An antibody Fv against D-alanine--poly(phosphoribitol) ligase subunit 2

The surface covered by the antibody was a hydrophobic helical face, edged with glutamates and adjoined by charged loops. It belonged to D-alanine--poly(phosphoribitol) ligase subunit 2 from Gammaproteobacteria. All structures and changes in binding described here were computed, and none was measured.

Target sequence: MENKIIEIISRVSKKKSEDILNNMSEKELWDSFAHLELILSLEEEFDLMLDPEEIAEMRTPLKVIEVIKDKI

Starting Fv: VH: EVQLVESGGGLVQPGGSLRLSCAASGFTLSSYVMHWVRQAPGKGLEWVGWILSSKGMSDYADSVKGRFTISADTSKNTAYLQMNSLRAEDTAVYYCARHEGSMAYWGQGTLVTVSS VL: DIQMTQSPSSLSASVGDRVTITCRASQDISDHLAWYQQKPGKAPKLLIYSADILQSGVPSRFSGSGSGTDFTLTISSLQPEDFATYYCQQSSSVPVTFGQGTKVEIK

Co-folded model of the target and the binder:
């Protein structure tokens, strides 16, 4: 599950998975538009709907994993 | 093949309205961030706004906020730019673009001329 | 709003020359910077995104570098088809903003 999330972040941000794993608390790995692409990809992958507060919180790889884990 | 075709440009008087269309083919428009960007004659590029229609989200440059509205019709795979209260400074070629990394796919543009 | 300033406004160079164009952001934009090429009467074409990632189908003579506030587009060996205007663009925050453009003329 976490590996799939990292794969999606890597694809959307165009950064290598190792760079993401080395920067799990970084808020600037992707821009505002990549953020929207990330949300759509996660909703499709995990068959879920994220609300605006959850979307706003998901600014780092770590928070993305936390929010998705709470929704599964 | 990804294609974007803008239409609806023309000559309009100040204070008038015009609706531009961006017909998409080769992809589902509602699944991507779509941008509108304009370019006044002989000038640089100016971002107008974006829409992600599957989430009902959009935003606009301050220069057009309150006058322009971006929308989409998923059944026609088409985005729209509704322009109201037009001013001379809105004269430009208007492009739509699909986001992928950045604005990777562009239409060829449609000219809007606002003149008395 | 983040202001993007390009240098120079225009330049003339010969085929085969190395050309550099700079773009400065008014505040830190990390690597959220794209470069576009535009020829007269045509839509812009994406060259580089995320400061240094080459868009598919773009010749390898184009490269980008920089992060934070200072960015560079380099054309390693200028070709006749590279005559165009080049724009940088930030996407770190809304509104999205472009540089004013750099016109490259071939002698």
């Amino acid at each position: 599950m976490e590996n799939k999330i990292i794969e999606i972040i890597s694809r959307v941000s165009k950064k290598k998975s190792e760079d993401i794993l080395n920067n799990m608390s970084e808020k600037e790995l992707w821009d505002s538009f990549a953020h929207l692409e990330l949300i759509l990809s996660l909703e499709e992958e995990f068959d879920l709907m994220l609300d605006p507060e959850e979307i706003a919180e998901m600014r780092t790889p770590l928070k993305v994993i936390e929010v998705i884990k709470d929704k599964i | 093949e990804v294609q974007l075709v803008e239409s609806g440009g023309g000559l309009v008087q100040p204070g008038g309205s015009l609706r531009l269309s961006c017909a998409a083919s080769g992809f589902t428009l509602s699944s991507y961030v779509m941008h509108w960007v304009r370019q006044a004659p002989g000038k640089g590029l100016e971002w107008v706004g974006w829409i992600l229609s599957s989430k009902g989200m959009s935003d606009y440059a301050d220069s057009v906020k309150g006058r322009f509205t971006i929308s989409a019709d998923t059944s026609k795979n088409t985005a729209y730019l509704q322009m109201n209260s037009l001013r001379a400074e809105d004269t430009a070629v208007y492009y739509c673009a699909r986001h992928e990394g950045s604005m990777a796919y562009w239409g060829q543009g449609t000219l809007v001329t606002v003149s008395s | 709003d983040i202001q993007m300033t390009q240098s120079p406004s225009s330049l003339s160079a010969s085929v085969g020359d190395r050309v550099t164009i700079t773009c400065r952001a008014s505040q830190d934009i990390s690597d959220h910077l794209a470069w576009y090429q535009q020829k007269p009467g045509k839509a812009p074409k994406l060259l580089i995104y995320s400061a240094d990632i080459l868009q598919s189908g773009v010749p390898s003579r184009f490269s980008g570098s920089g992060s934070g506030t200072d960015f560079t587009l380099t054309i390693s060996s200028l070709q006749p088809e590279d005559f165009a205007t080049y724009y940088c663009q930030q996407s770190s925050s809304v509104p999205v903003t472009f540089g004013q453009g750099t016109k490259v003329e071939i002698k």

Heavy and light chain residues carry the prefixes H: and L:, target residues carry none, and numbering is sequential along each chain. At the start, Phe33 lay among H:Val33, H:His35, H:Trp50, H:His99, L:Ser91 and L:Val96. CDR-H2 covered Leu36 and Leu40 and paired H:Lys55 with Glu43, while the light chain met the loops at Lys14, Lys15 and Glu28 to Asp31. Each round was compared with the parent sequence, the best design up to that point.

The first round changed H:histidine 99 to arginine and L:serine 30 to glutamine, which was predicted to leave the Fv a better binder. In CDR-H3, histidine had packed on Phe33; the longer, cationic arginine also reached Ala34 and formed a salt bridge with Glu37. In CDR-L1, glutamine rested against Glu28, which serine had only grazed. Either could have helped, and both entered the parent sequence.

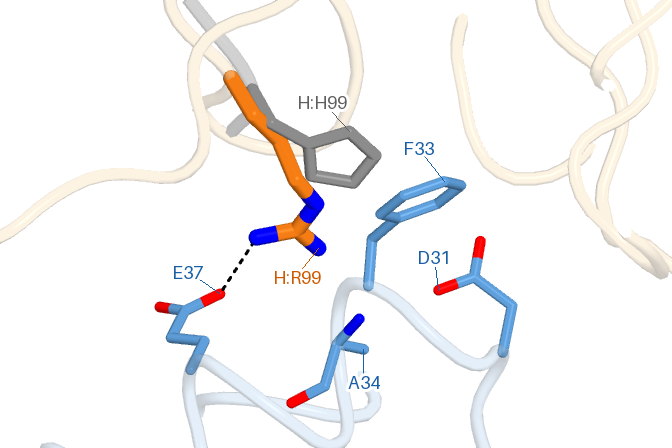
H:histidine 99 to arginine near Phe33, Ala34 and Glu37, with the old side chain gray, the new one orange and target residues blue. Only one of the repeated predictions is pictured each time, with dashes for its possible hydrogen bonds; the text goes by what most predictions agree on, which may be fewer bonds.

Round 2 changed H:serine 31 to valine, H:arginine 99 to tyrosine, L:glutamine 30 to serine and L:serine 92 to leucine. With these in the sequence, predicted affinity was lower. Tyrosine hydrogen-bonded to Asp31 but gave up the Glu37 salt bridge, and serine withdrew from Glu28. H:Val31 stayed marginal, and the L:Leu92 backbone bonded to Ser32. The losses apparently outweighed the new bonds, and the set was dropped.

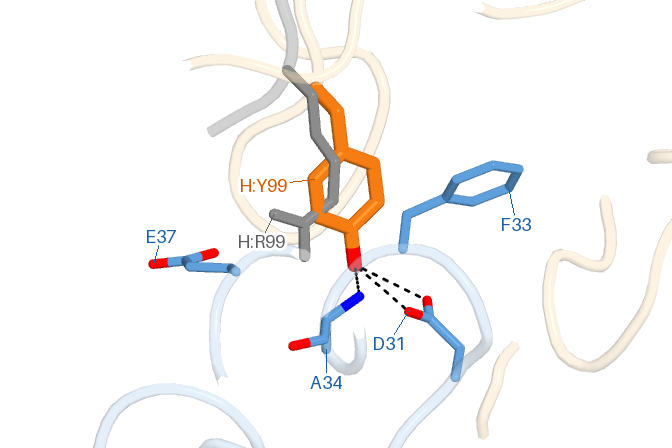
H:arginine 99 to tyrosine beside Asp31, Phe33, Ala34 and Glu37.

For the round 3 variant, with H:arginine 99 to tyrosine, H:serine 102 to alanine and L:serine 92 to leucine, modeled binding probably deteriorated. Leucine, in CDR-L3, added packing on Glu28, and H:102 made no lasting contact in either form. Tyrosine lay against Glu37 but could not complement its charge, a plausible cost. The parent sequence stood.

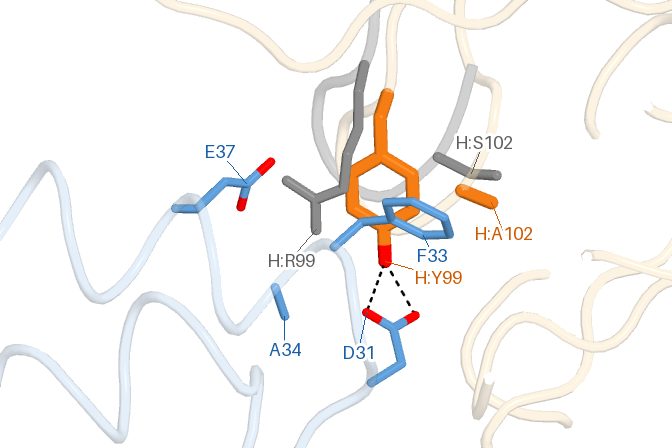
H:arginine 99 to tyrosine and H:serine 102 to alanine, with Asp31, Phe33, Ala34 and Glu37.

When H:serine 31 to threonine, L:tyrosine 49 to arginine and L:serine 91 to proline were modeled in round 4, the complex was greatly destabilized. No reliable binding geometry emerged, so the cause remained uncertain. The framework residue L:Tyr49 had packed on Lys14, which might repel an arginine, and L:Ser91 had hydrogen-bonded to Asp31. None was kept.

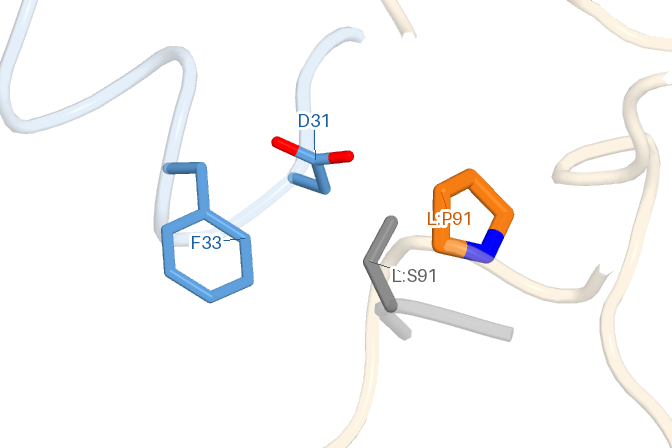
L:serine 91 to proline near Asp31 and Phe33.

Against the parent sequence, round 5's L:aspartate 31 to glutamate and L:serine 92 to leucine were predicted to give a poorer binder. Glutamate preserved the salt bridge from CDR-L1 to Lys15, and leucine gained contacts with Glu28 and Ser32. These contacts did not explain the decline, and the pair was discarded.

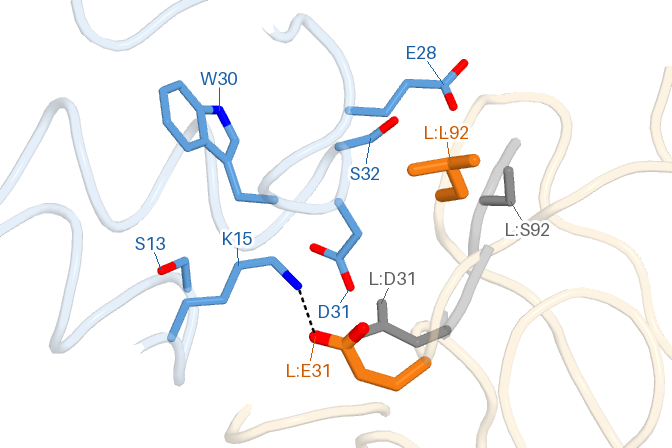
L:serine 92 to leucine and L:aspartate 31 to glutamate, with Lys15, Glu28 and Ser32.

Once round 6 had changed L:tyrosine 49 to phenylalanine and L:valine 96 to tyrosine, predicted affinity was far lower. The Fv could not be placed with confidence. The first replacement removed only a hydroxyl near Lys14, whereas the second put a large ring where valine had fitted against Phe33. Crowding was a possible cause, and neither was retained.

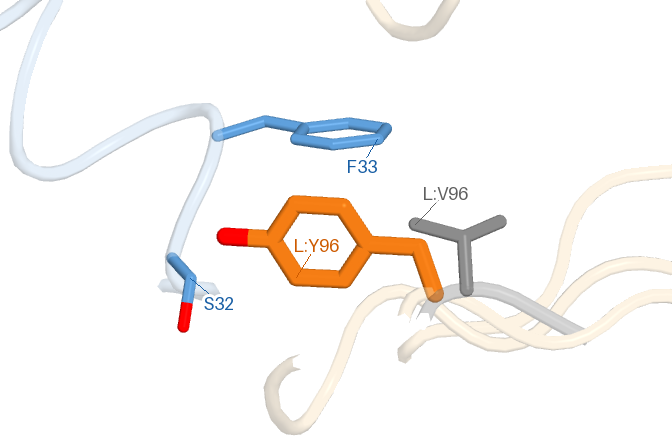
L:valine 96 to tyrosine beside Ser32 and Phe33.

For round 7's variant, carrying H:leucine 52 to isoleucine, H:lysine 55 to threonine and H:arginine 99 to histidine, modeled binding probably deteriorated sharply. There was no dependable structure to inspect. The replacements did remove the cations paired with Glu43 and Glu37 and reshape the side chain covering Leu36 and Leu40, any of which might have mattered. All were rejected.

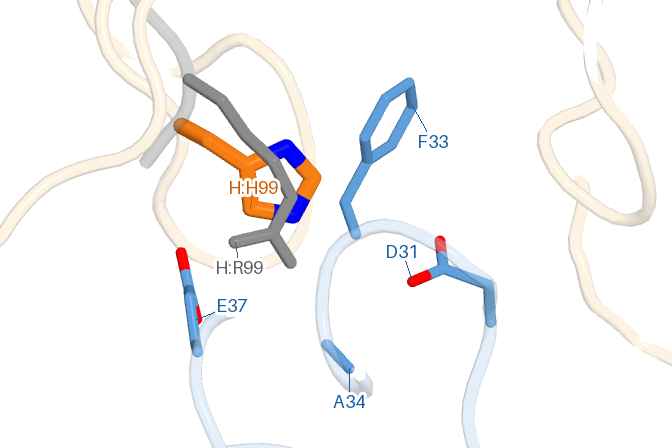
H:arginine 99 to histidine near Phe33, Ala34 and Glu37.

When L:serine 91 to proline was modeled alone in round 8, the complex was destabilized. Serine had hydrogen-bonded to Asp31 and packed on Phe33; proline, lacking a hydroxyl, only brushed them. H:Arg99 and L:Ser92 took up Asp31, but packing on Trp30 and Lys14 was lost. Proline seemed to fit poorly in this setting and was not adopted.

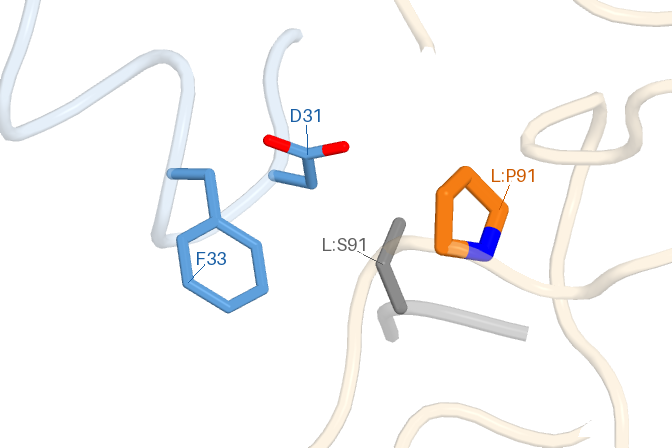
L:serine 91 to proline alongside Asp31 and Phe33.

Round 9 changed H:leucine 52 to valine and L:tyrosine 49 to lysine, which was predicted to leave a much poorer binder. The placement of the Fv was again uncertain. Valine may have been too short to span Leu36 and Leu40, and lysine would have put a like charge near Lys14. The parent sequence was unchanged.

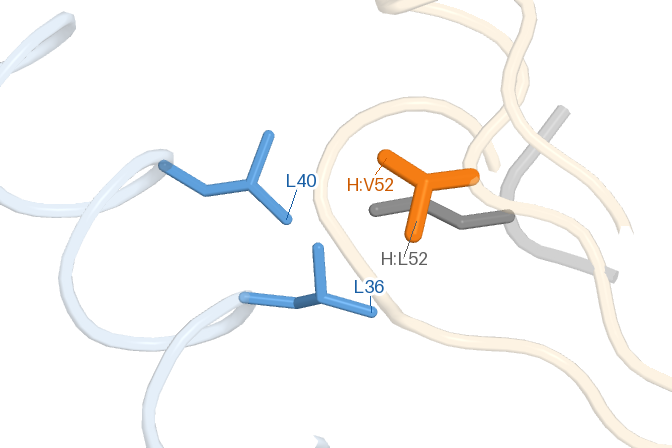
H:leucine 52 to valine with Leu36 and Leu40.

With H:arginine 99 to histidine, L:aspartate 31 to glycine and L:histidine 32 to tyrosine in place for round 10, predicted affinity was lower. Tyrosine preserved the packing on Trp30 and Asp31, but the salt bridges to Glu37 and Lys15 both disappeared. A new backbone hydrogen bond from H:Gly101 to Glu37 was apparently too little compensation, and the variant was set aside.

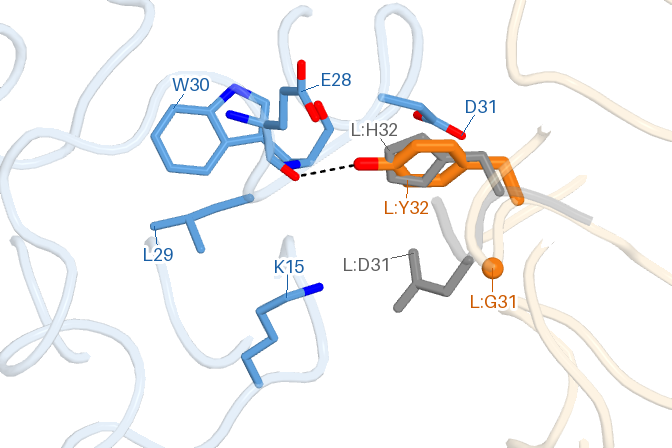
L:histidine 32 to tyrosine and L:aspartate 31 to glycine, with Lys15, Trp30 and Asp31.

For the round 11 variant, with H:serine 31 to histidine, H:arginine 99 to asparagine and L:glutamine 55 to glutamate, modeled binding probably improved. In CDR-L2, glutamate formed a salt bridge with Lys14 where glutamine had made no stable contact, and H:Glu100 also engaged that lysine. Asparagine held Glu37 by a hydrogen bond in place of the salt bridge, while H:His31 stayed peripheral. The attention to Lys14 may have supplied the gain, and all three were carried forward.

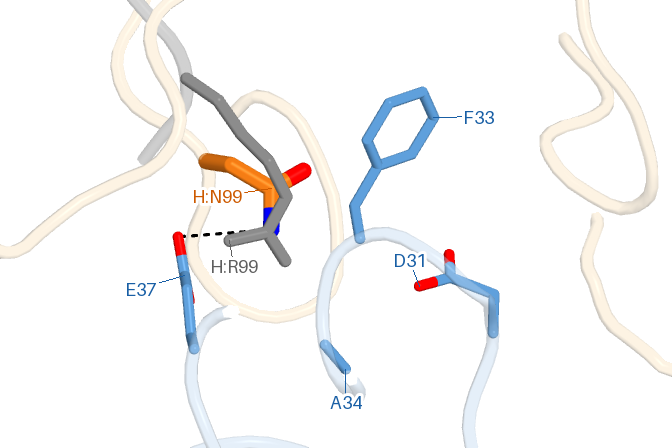
H:arginine 99 to asparagine near Phe33, Ala34 and Glu37.

Round 12 changed H:leucine 52 to phenylalanine, L:aspartate 31 to tryptophan, L:serine 50 to arginine and L:isoleucine 53 to proline. When these were modeled, the complex was strongly destabilized. Phenylalanine still covered Leu36 and Leu40, and proline lost a slight contact with the lysine loop. Tryptophan traded the Lys15 salt bridge for packing on Glu28 and Leu29, and arginine, although bonded to the Lys14 backbone, came close to Lys15. Replacing attraction with repulsion there was a likely cost, and nothing was kept.

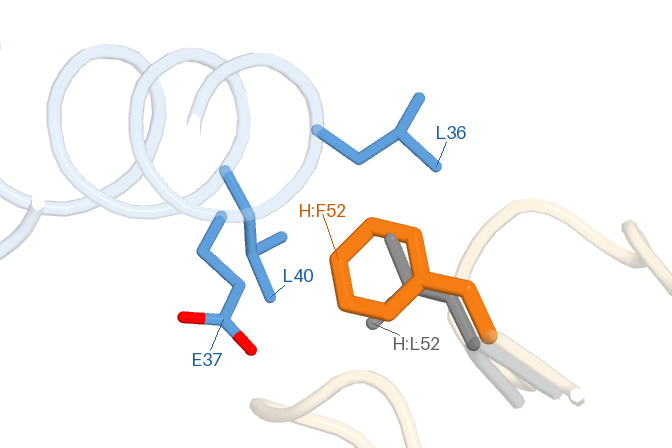
H:leucine 52 to phenylalanine beside Leu36, Glu37 and Leu40.

Round 13 combined H:tryptophan 50 to tyrosine, H:glycine 101 to asparagine, L:serine 91 to proline and L:serine 92 to leucine, and was predicted to give a better binder. Tyrosine still covered Phe33 and Leu36, and asparagine added a hydrogen bond to Lys14. Proline now packed on Asp31 and Phe33, leucine lay on Glu28, and both made backbone-to-backbone hydrogen bonds with Ser32. Each had appeared in poorer variants without the other, so they may have shaped CDR-L3 jointly, although the pair was not tested alone. All four joined the parent sequence.

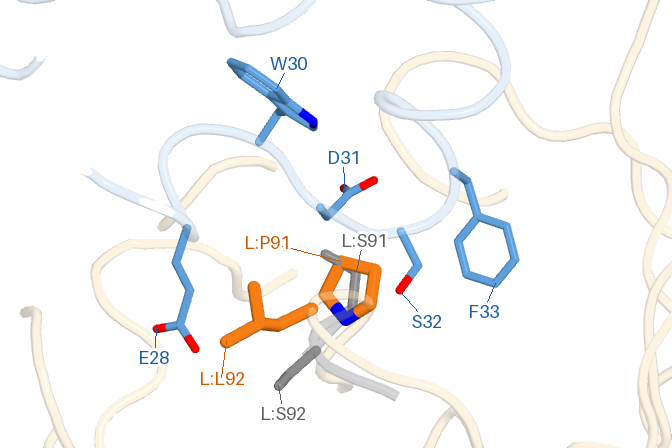
L:serine 91 to proline and L:serine 92 to leucine, with Glu28, Asp31, Ser32 and Phe33.

Once round 14 had introduced H:valine 33 to proline, L:leucine 92 to serine, L:serine 93 to histidine and L:valine 94 to proline, predicted affinity was much lower. Both valines had touched Phe33, and neither proline did. Histidine added little, while the Glu28 packing of L:92 and both backbone-to-backbone bonds with Ser32 vanished. The center of the interface appeared to have loosened, and the set was rejected.

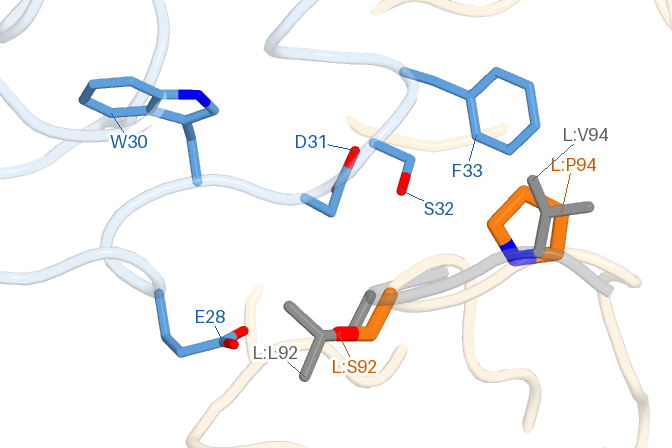
L:leucine 92 to serine and L:valine 94 to proline near Glu28, Ser32 and Phe33.

Round 15 changed H:tyrosine 50 to leucine, H:leucine 52 to tyrosine, H:asparagine 99 to aspartate and L:glutamine 30 to asparagine. For this variant, modeled binding probably deteriorated severely, and no trustworthy arrangement was found. Possible causes included a reshaped cover over Phe33, Leu36 and Leu40, an acid near Glu37, and an amide too short to reach Glu26. None was carried forward.

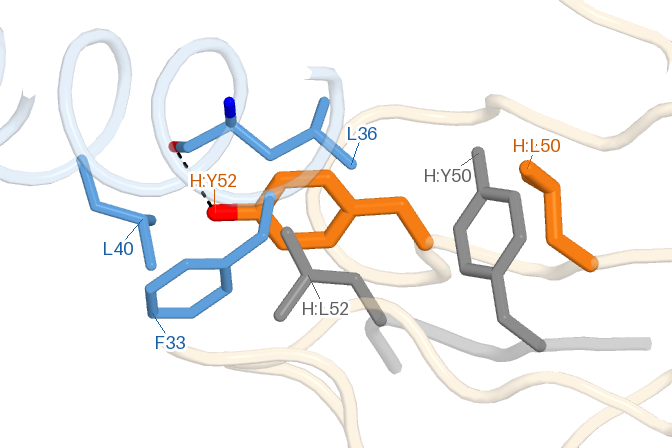
H:leucine 52 to tyrosine and H:tyrosine 50 to leucine, with Phe33, Leu36 and Leu40.

When H:asparagine 99 to arginine was modeled in round 16, the complex was stabilized. Asparagine had by then been packing only on Phe33; arginine added Ala34 and restored the Glu37 salt bridge. This single replacement, which was retained, supported a long cation here and suggested that round 11 had gained despite losing one.

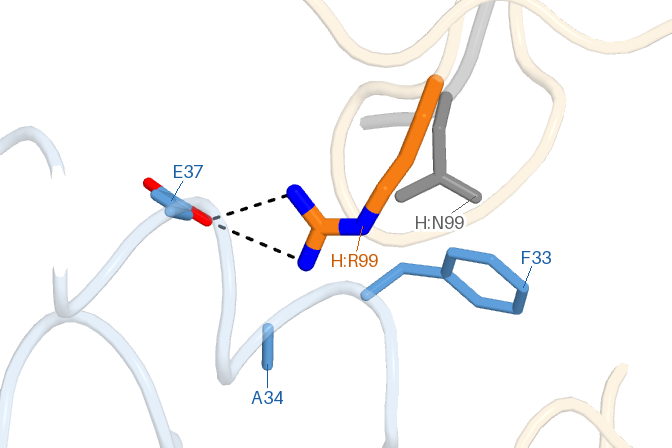
H:asparagine 99 to arginine beside Phe33, Ala34 and Glu37.

Against the parent sequence, round 17's H:methionine 57 to isoleucine, H:arginine 99 to histidine, L:histidine 32 to phenylalanine and L:proline 91 to serine were predicted to give a far poorer binder. Isoleucine scarcely reached Leu36, histidine lost the Glu37 salt bridge, and phenylalanine could not hydrogen-bond to the Glu28 backbone. Serine regained its bond to Asp31, but the backbone pairing with Ser32 was gone. The losses could not be ranked, and the variant was dropped.

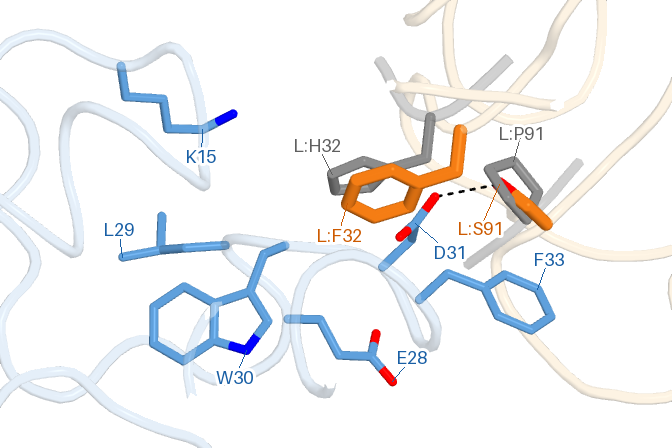
L:histidine 32 to phenylalanine and L:proline 91 to serine, with Glu28, Trp30, Asp31 and Phe33.

Once round 18 had changed H:histidine 31 to serine, predicted affinity was about the same. Both side chains only grazed Leu40 from CDR-H1, suggesting that the position contributed little. Histidine stayed.

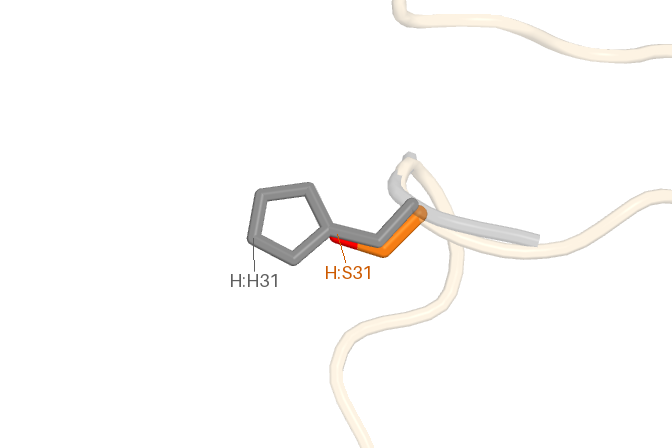
H:histidine 31 to serine, with no target residue near enough to be drawn.

The best design was therefore that of round 16, which had a confidently modeled interface and was predicted to bind far better than the starting Fv. It differed from the start by H:His31, H:Tyr50, H:Arg99, H:Asn101, L:Gln30, L:Glu55, L:Pro91 and L:Leu92.

Final Fv: VH: EVQLVESGGGLVQPGGSLRLSCAASGFTLSHYVMHWVRQAPGKGLEWVGYILSSKGMSDYADSVKGRFTISADTSKNTAYLQMNSLRAEDTAVYYCARRENSMAYWGQGTLVTVSS VL: DIQMTQSPSSLSASVGDRVTITCRASQDIQDHLAWYQQKPGKAPKLLIYSADILESGVPSRFSGSGSGTDFTLTISSLQPEDFATYYCQQPLSVPVTFGQGTKVEIK

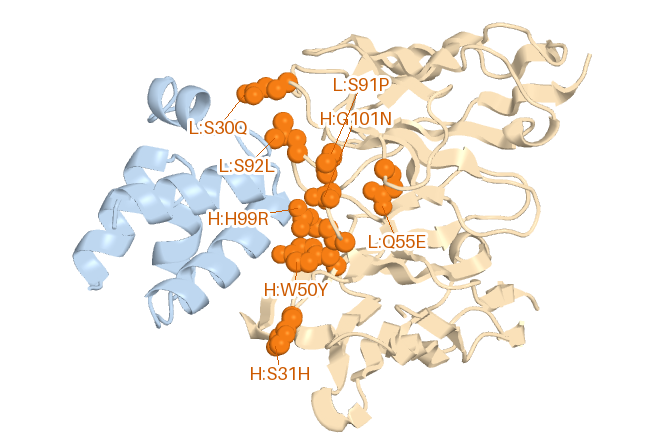
The final complex, with the target pale blue, the binder pale orange and side chains that differ from the start as orange spheres.

The predictions favored a close hydrophobic enclosure of Phe33, Leu36 and Leu40, built from valines at H:33, L:94 and L:96, an aromatic ring at H:50, leucine at H:52 and methionine at H:57. Around it they favored complementary charge: arginine at H:99 for Glu37, the best isolated preference, lysine at H:55 for Glu43, and aspartate at L:31 for Lys15. Acidic or amide partners near Lys14, at L:55 and H:101, accompanied gains. The loop leading into the helix was best served by glutamine at L:30, histidine at L:32, and proline and leucine together at L:91 and L:92, whose backbones paired with Ser32.

The features to avoid, inferred mostly from combined replacements, were cations near Lys14 and Lys15, an acid near Glu37, a bulky ring at L:96, a change of shape at H:52, and the loss of salt bridges or of packing around Phe33.